# Supplementary Note: Sequence Edits in a Nanobody Facing the Ribosomal Silencing Factor RsfS

The target is bacterial RsfS, a protein that binds the large ribosomal subunit and hinders its joining with the small one. The site is largely nonpolar and rich in aromatic rings: Phe98, Tyr99, Leu101, Leu104 and Trp105 on or beside helices, with Trp78, Leu80 and Phe91 on neighboring strands. Scattered around them are acidic residues, Glu71, Asp82 and Asp100. A binder must therefore cover a greasy surface while still pairing with the few charges and exposed backbone groups.

Target sequence: MTDPSEELTPYLSVVFGRKPRSVTAIDVRSLTSYTDTLIIVEAGSHRQVTSLAENIVTGLKAKNILSLGTEGIKEGEWALLDYGSPIIHIFETKAKAFYDLEGLWSDAPRLDLSGFETALKSPKDPS

The binder is a nanobody, a single domain that reaches its target mainly through three loops, CDR1, CDR2 and CDR3.

Starting binder sequence: QVQLQESGGGLVQAGGSLRLSCTYSGQTSRIVSMGWFRQAPGKERETVATIIIYSGRTQYADAVKGRFTISRDNAKDTVYLEMNSLKPEDTAVYYCASGTLDSRLRPRINWGQGTQVTVSS

Structure prediction before any mutation:
């Protein structure tokens, strides 16, 4: 595992701020010239896929980061947010299992997201 | 592009068995997964069973676990659905689908035209 580049910080911060079910970042430079990083996000429902996608786009836009294109947000089975690099895939759990991108590229380098995961685990449980 | 052809549907009595076949052709090197889906009249299409091509790992909808089996014959470029202990609620059009990645690593799904399965009581 390697640390994510500083350029990925706004993407990962916005993604983790929306409390996805899981997040994996894969360095795909050895596999394709199209992009450097895939961010794979899991959501628990079609509605959560849509909500995550919309909130990530809005959050990144607030940081002056605009997508090059989006796909699948309204349907909520799988959503793609194309930022050139990274490309963010948001899958509902069953769709994630169907494509199994993490398993397909099990040999590709993973980025160490523990810094962002730890921030999510901080007790911010207002009850 | 991936072309899919289903066959093996038909009318069967409750408790009976059928085997569906899906032959795939075209740009098959891009296939990462195959699956069977079904759609009953007035209902949304739902997952029945899936198989990951590189690992052979399978998954099943709860309603069919223990009764249906998905399998693959690589020599024949074919995926099967063995359906046993069929129930009237299994009546639907069954679709084969392939999950592929395009040249930009975007997931795509390709659908067959479907085959009717009717289970009479």

The structures are computed, and every effect on binding given here is a model's plausible estimate, not a measurement.

In the starting model, Ser33 (CDR1), Thr50 and Ile52 (CDR2), and the framework residue Phe37 surround target Phe98. Tyr54 and Arg57 (CDR2) both engage target Asp100, the latter through a salt bridge. CDR3 supplies Leu101, Leu105 and Pro107 for nonpolar contact, and Arg106 and Arg108 for salt bridges with target Asp82 and Glu71. Each variant below carries its edits on the parent sequence, meaning the best design so far.

## 1. Leu101→Ala

This edit shortens a nonpolar side chain in CDR3. In the model, Leu101→Ala renders the binder less sticky toward the target. The parent's Leu101 rests against target Leu101, like against like. The alanine has no confidently placed contact. A likely reason is that its single methyl group offers too little nonpolar surface. The parent sequence stays as it was.

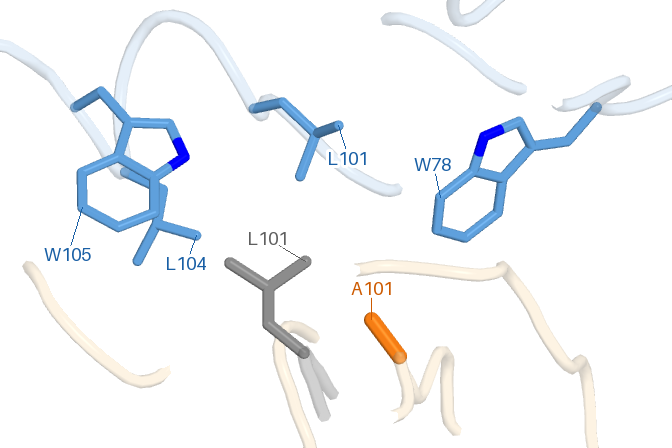
Close-up of Leu101→Ala, with the old side chain in gray, the new one in orange, and target residues Trp78, Leu101, Leu104 and Trp105 in blue. Throughout, dashed lines are the polar contacts of just the one model drawn; only those that persist from model to model count as bonds in the text.

## 2. Gln59→Leu/Arg104→Phe

One edit lies in CDR2, the other in CDR3; each replaces a polar or charged side chain with a nonpolar one. The model suggests that Gln59→Leu/Arg104→Phe leaves affinity for the target about where it was. Gln59 only grazes target Ala97, whereas Leu59 makes a fuller nonpolar contact with it. At position 104, arginine and phenylalanine both lie against target Tyr34. The new contact at Ala97 brings no predicted gain, and the contacts do not say why. The parent sequence is retained.

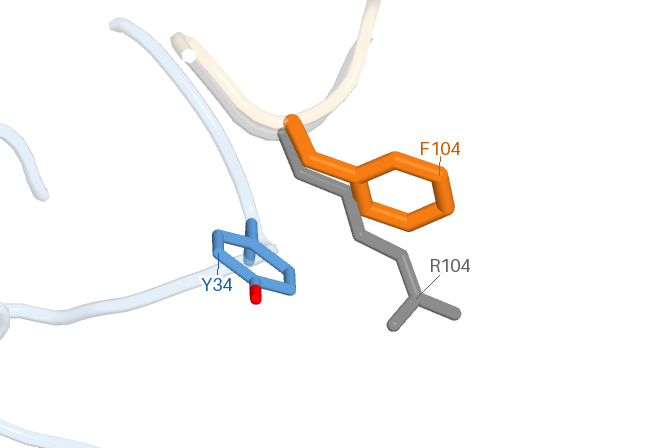
Close-up of Arg104→Phe, with target residue Tyr34.

## 3. Ser33→Asn/Tyr54→Trp

Here a small polar residue in CDR1 and an aromatic one in CDR2 both become larger. The predicted effect of Ser33→Asn/Tyr54→Trp on binding is strongly detrimental. In the parent, the Ser33 side chain hydrogen-bonds to the backbone of target Phe98 and touches its ring. Tyr54 hydrogen-bonds to target Asp100 and to the backbone of Leu104, while lying against Gly103 and Leu104. In the variant, neither new side chain has a confident place at the interface. The added bulk may fit poorly at one or both positions, but the pair cannot be separated here. Neither edit is carried forward.

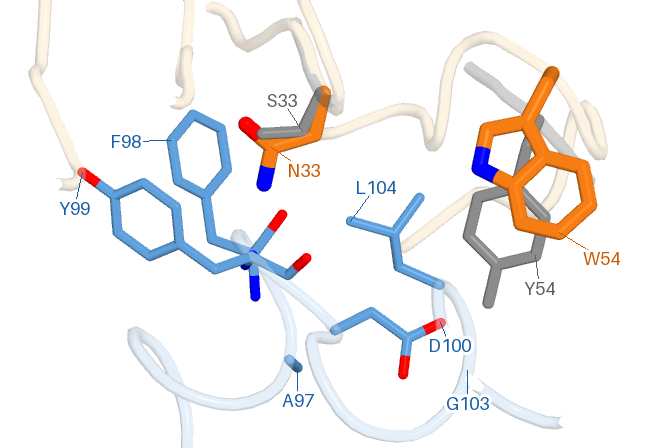
Close-up of Ser33→Asn/Tyr54→Trp, laid onto the earlier design's pose, with target residues Ala97, Phe98, Tyr99, Asp100, Gly103 and Leu104.

## 4. Leu101→Asp

This variant, built from the same parent sequence, puts a negative charge at CDR3 position 101. Toward the target, it is predicted to be the weaker binder. The contact between the binder's Leu101 and the target's Leu101 gives way to an aspartate with no confident placement. A charged group is presumably a poor substitute for a nonpolar one against leucine. The parent sequence still stands.

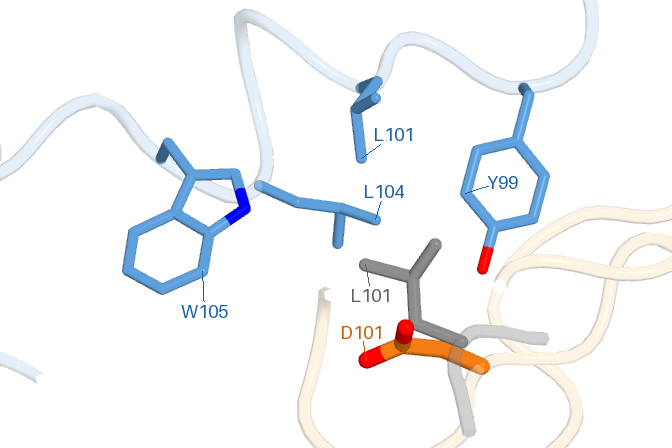
Close-up of Leu101→Asp, with target residues Tyr99, Leu101, Leu104 and Trp105.

## 5. Ile109→Ala

Position 109 is near the end of CDR3, and the edit trims its branched side chain to a methyl group. The Ile109→Ala variant is predicted to show stronger binding than the parent sequence. Ile109 lies against target Phe98; Ala109 merely comes near target Tyr99. A contact is thus lost while the prediction improves, and the listed contacts do not explain it. Ala109 is carried forward, and the design that holds it becomes the parent.

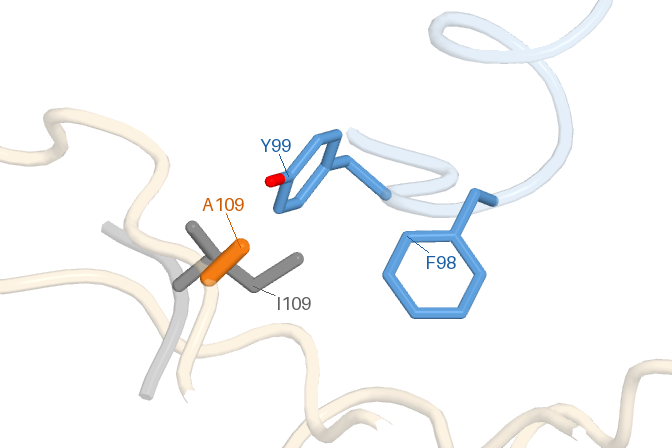
Close-up of Ile109→Ala, with target residues Phe98 and Tyr99.

## 6. Leu105→Met

This CDR3 edit exchanges a branched nonpolar side chain for a longer, more flexible one. In the model, Leu105→Met renders the binder less sticky toward the target. Leu105 touches target Leu38 and Trp105, but Met105 keeps only Trp105. Away from the edit, the salt bridge between the binder's Arg57 and target Asp100 also disappears. Either loss could contribute. The parent sequence does not change.

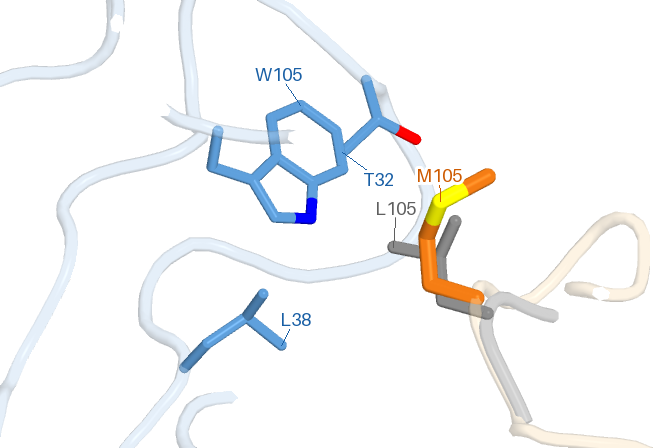
Close-up of Leu105→Met, with target residues Thr32, Leu38 and Trp105.

## 7. Ser33→Trp

This edit places the largest natural side chain at the CDR1 position held by serine. The model suggests that Ser33→Trp leaves affinity for the target far lower than before. Ser33's side-chain hydrogen bond to the backbone of target Phe98 and its contact with that ring are both lost, and the tryptophan has no confident position. The probable cause is size: a small polar group fits here, and an indole does not. Serine remains in the parent sequence.

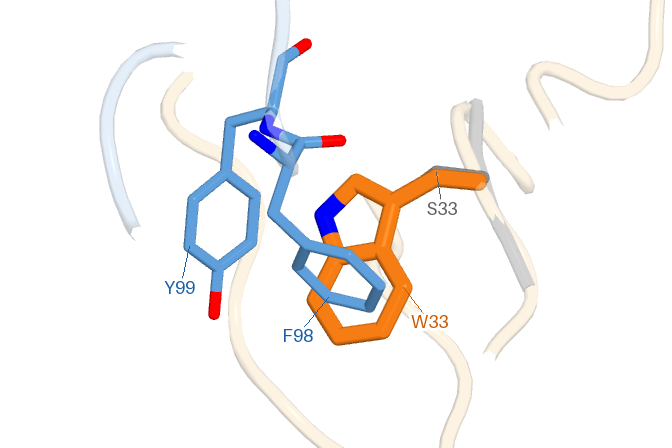
Close-up of Ser33→Trp, laid onto the earlier design's pose, with target residues Phe98 and Tyr99.

## 8. Thr100→Tyr

In CDR3, a small side chain becomes a large aromatic one. The predicted effect of Thr100→Tyr on binding is roughly neutral. Both residues sit only at the fringe of target Tyr99, so the added ring finds little to cover. Elsewhere, the binder's Arg106 gains a salt bridge with target Asp82, while its Leu101 loses contact with target Leu101. These changes may offset each other. The parent sequence keeps Thr100.

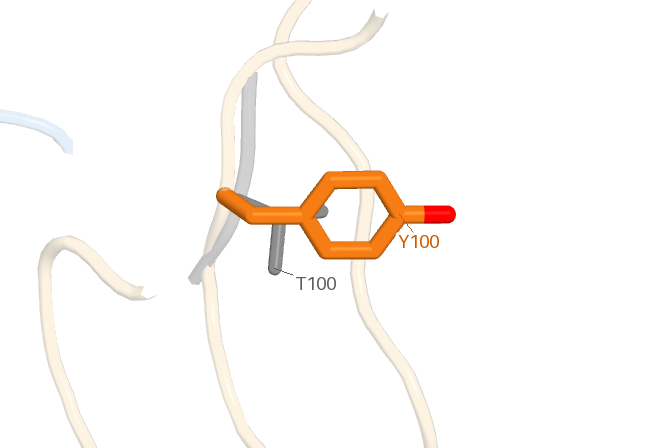
Close-up of Thr100→Tyr, with no target residue close enough to be drawn.

## 9. Leu101→Tyr/Leu105→Met

Two CDR3 leucines change together in this variant of the parent sequence. Toward the target, it is predicted to be much the stronger binder. Leu101 touches target Leu101 and Trp105. Tyr101 instead lies against Tyr99, Leu101 and Leu104, and its side chain hydrogen-bonds to the backbone of Tyr99. Met105 gives up Leu38, keeps Trp105 and adds Tyr34. Two contacts elsewhere are lost, Tyr54 with Leu104 and Arg104 with Tyr34.

Since Met105 alone is predicted to weaken this same parent, Tyr101 probably matters most, joining ring contact with a polar bond. Tyrosine without methionine is untested, however, so the two may work together. Both are carried forward.

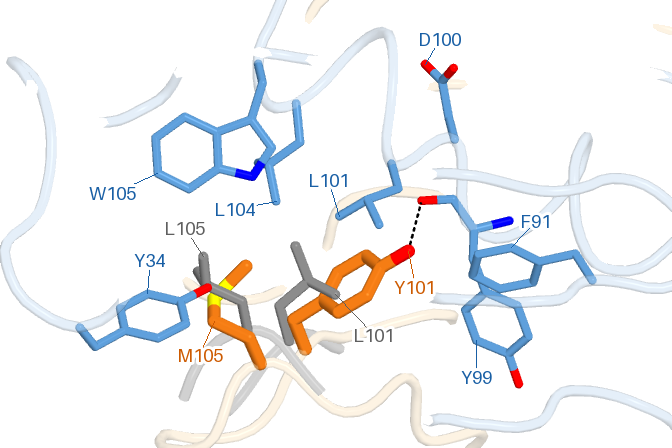
Close-up of Leu101→Tyr/Leu105→Met, with target residues Tyr34, Phe91, Tyr99, Asp100, Leu101, Leu104 and Trp105.

## 10. Ser98→Phe

Position 98 is at the start of CDR3, and the edit turns a small polar residue into a large aromatic one. The Ser98→Phe variant is expected to show stronger binding than the parent sequence. Before and after, residue 98 makes only marginal contact with target Phe98. The changes lie elsewhere: Val32 and Tyr54 now touch target Leu104 and Arg106 hydrogen-bonds to Tyr34, though Tyr54 loses its bond to Asp100. The benefit may therefore be indirect. Phe98 joins the parent sequence.

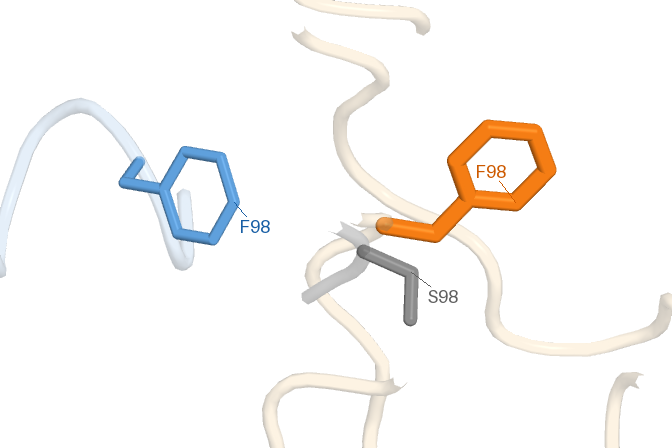
Close-up of Ser98→Phe, with target residue Phe98.

## 11. Tyr101→Trp

One aromatic residue replaces another in the middle of CDR3. In the model, Tyr101→Trp renders the binder neither appreciably more nor less sticky toward the target. Trp101 keeps the contacts with Tyr99, Leu101 and Leu104 and the side-chain hydrogen bond to the backbone of Tyr99, and it adds His89 and Phe91. In exchange, the backbone hydrogen bond from the binder's Arg104 to target Tyr34 is lost, which may offset the wider contact. Tyr101 stays in the parent sequence.

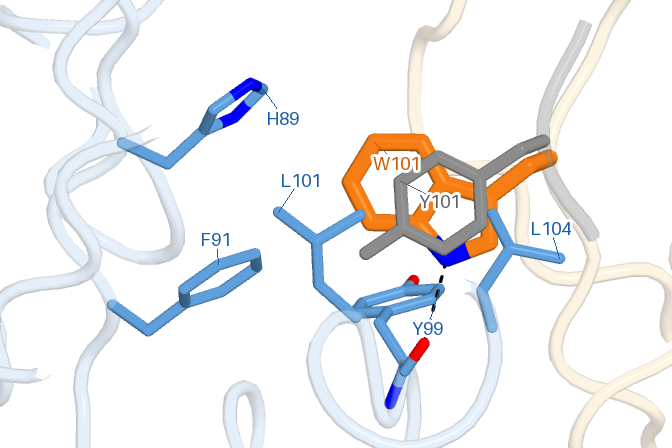
Close-up of Tyr101→Trp, with target residues His89, Phe91, Tyr99, Leu101 and Leu104.

## 12. Ala97→Pro

This edit puts a proline just before CDR3 position 98. The model suggests that Ala97→Pro leaves affinity for the target far lower than before. Ala97 is only marginally in touch with target Phe98, while Pro97 contacts it more fully, so local contact does not explain the result. Proline restricts the backbone, and it may disturb how CDR3 is presented. The parent sequence keeps Ala97.

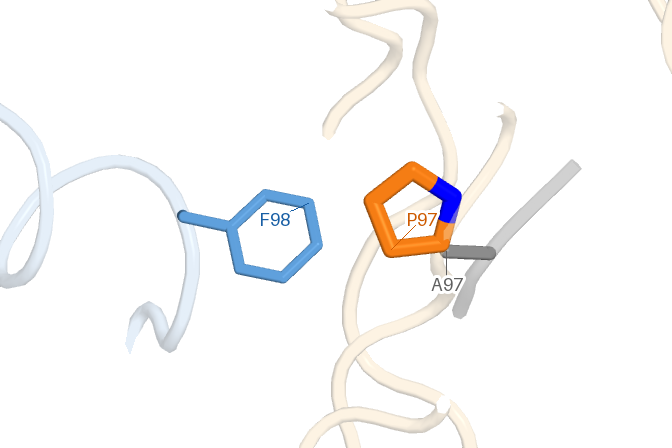
Close-up of Ala97→Pro, with target residue Phe98.

## 13. Pro107→Arg

Here a compact nonpolar residue in CDR3 becomes a long, positively charged one. The predicted effect of Pro107→Arg on binding is strongly detrimental. Pro107 lies against target Trp78 and Tyr99; Arg107 has no confident contact. Charge and length probably suit this aromatic surface less well than a small nonpolar ring. Pro107 is retained in the parent sequence.

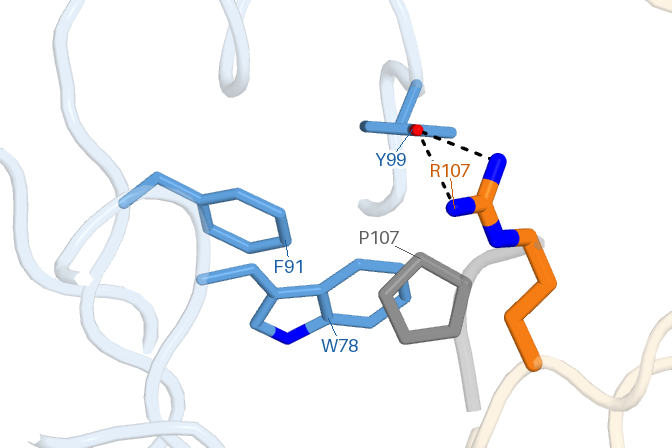
Close-up of Pro107→Arg, with target residues Trp78, Phe91 and Tyr99.

## 14. Tyr101→Asp

This variant of the parent sequence replaces the CDR3 tyrosine with a short, charged residue. Toward the target, it is predicted to be much the weaker binder. Tyr101's contacts with Tyr99, Leu101 and Leu104 go, as does its hydrogen bond to the backbone of Tyr99. Asp101 has no confident placement. Aspartate offers no ring to cover the nonpolar surface, a likely reason for the loss. Tyr101 remains.

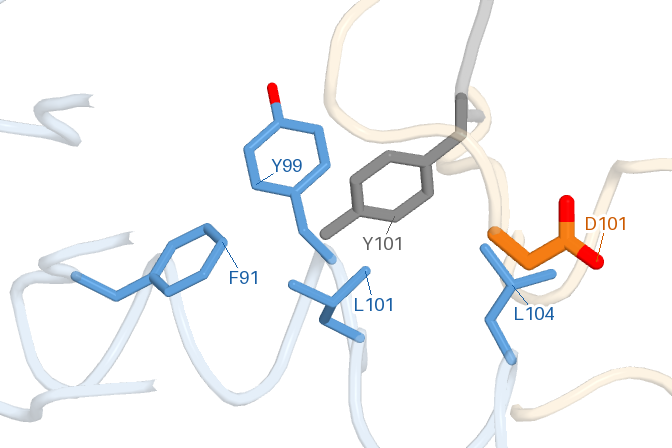
Close-up of Tyr101→Asp, laid onto the earlier design's pose, with target residues Phe91, Tyr99, Leu101 and Leu104.

## 15. Phe98→Ile

The edit exchanges an aromatic side chain at the start of CDR3 for a branched aliphatic one. The Phe98→Ile variant is predicted to show binding about on par with the parent sequence. Both residues only skirt target Phe98. An aromatic ring therefore seems unnecessary here, and nonpolar character may be enough. Phe98 stays.

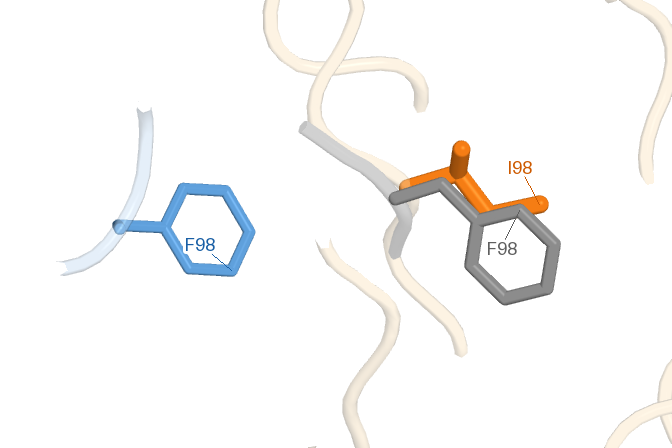
Close-up of Phe98→Ile, with target residue Phe98.

## The best design and what the target wants

The best predicted design is the parent sequence that stands at the end, carrying Ser98→Phe, Leu101→Tyr, Leu105→Met and Ile109→Ala. It is predicted to bind far more strongly than the starting binder.

Final binder sequence: QVQLQESGGGLVQAGGSLRLSCTYSGQTSRIVSMGWFRQAPGKERETVATIIIYSGRTQYADAVKGRFTISRDNAKDTVYLEMNSLKPEDTAVYYCAFGTYDSRMRPRANWGQGTQVTVSS

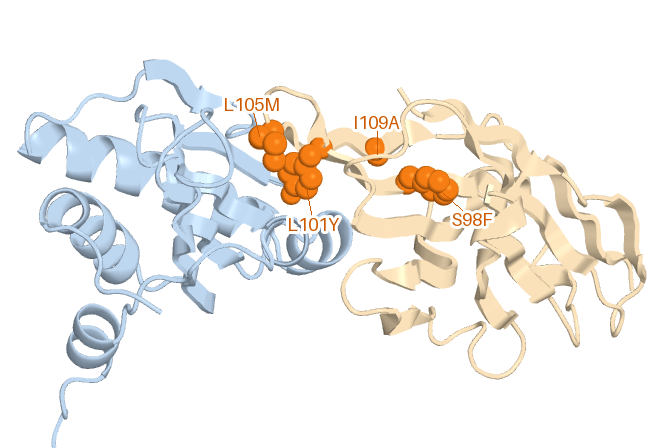
The whole final complex, target pale blue and binder pale orange, with side chains that differ from the start as orange spheres.

The predictions favor a binder whose CDR3 covers the target's nonpolar surface. Position 101 carries much of this: it wants a large aromatic side chain that also hydrogen-bonds to the backbone of target Tyr99. Tyrosine and tryptophan are predicted to serve about equally, while alanine and aspartate fall short of leucine. Position 107 favors compact, nonpolar proline over arginine. Methionine at 105 is favored only alongside Tyr101; alone, it is predicted to hurt.

Position 33 favors a small polar residue that bonds to the backbone of target Phe98. Tryptophan is strongly disfavored there, and asparagine is doubtful, having been tried only with Tyr54→Trp. That pairing also leaves the need for Tyr54 unproven.

At the edges, position 98 favors a nonpolar side chain over serine, and position 109 favors alanine over isoleucine for reasons the contacts do not show. Proline at 97 is best avoided. Arg106, which pairs with target Glu71 and Tyr34 in the final model, looks worth keeping, though no edit tests it. Finally, added contact alone is a poor guide: Leu59 and Trp101 both gain some without a predicted benefit.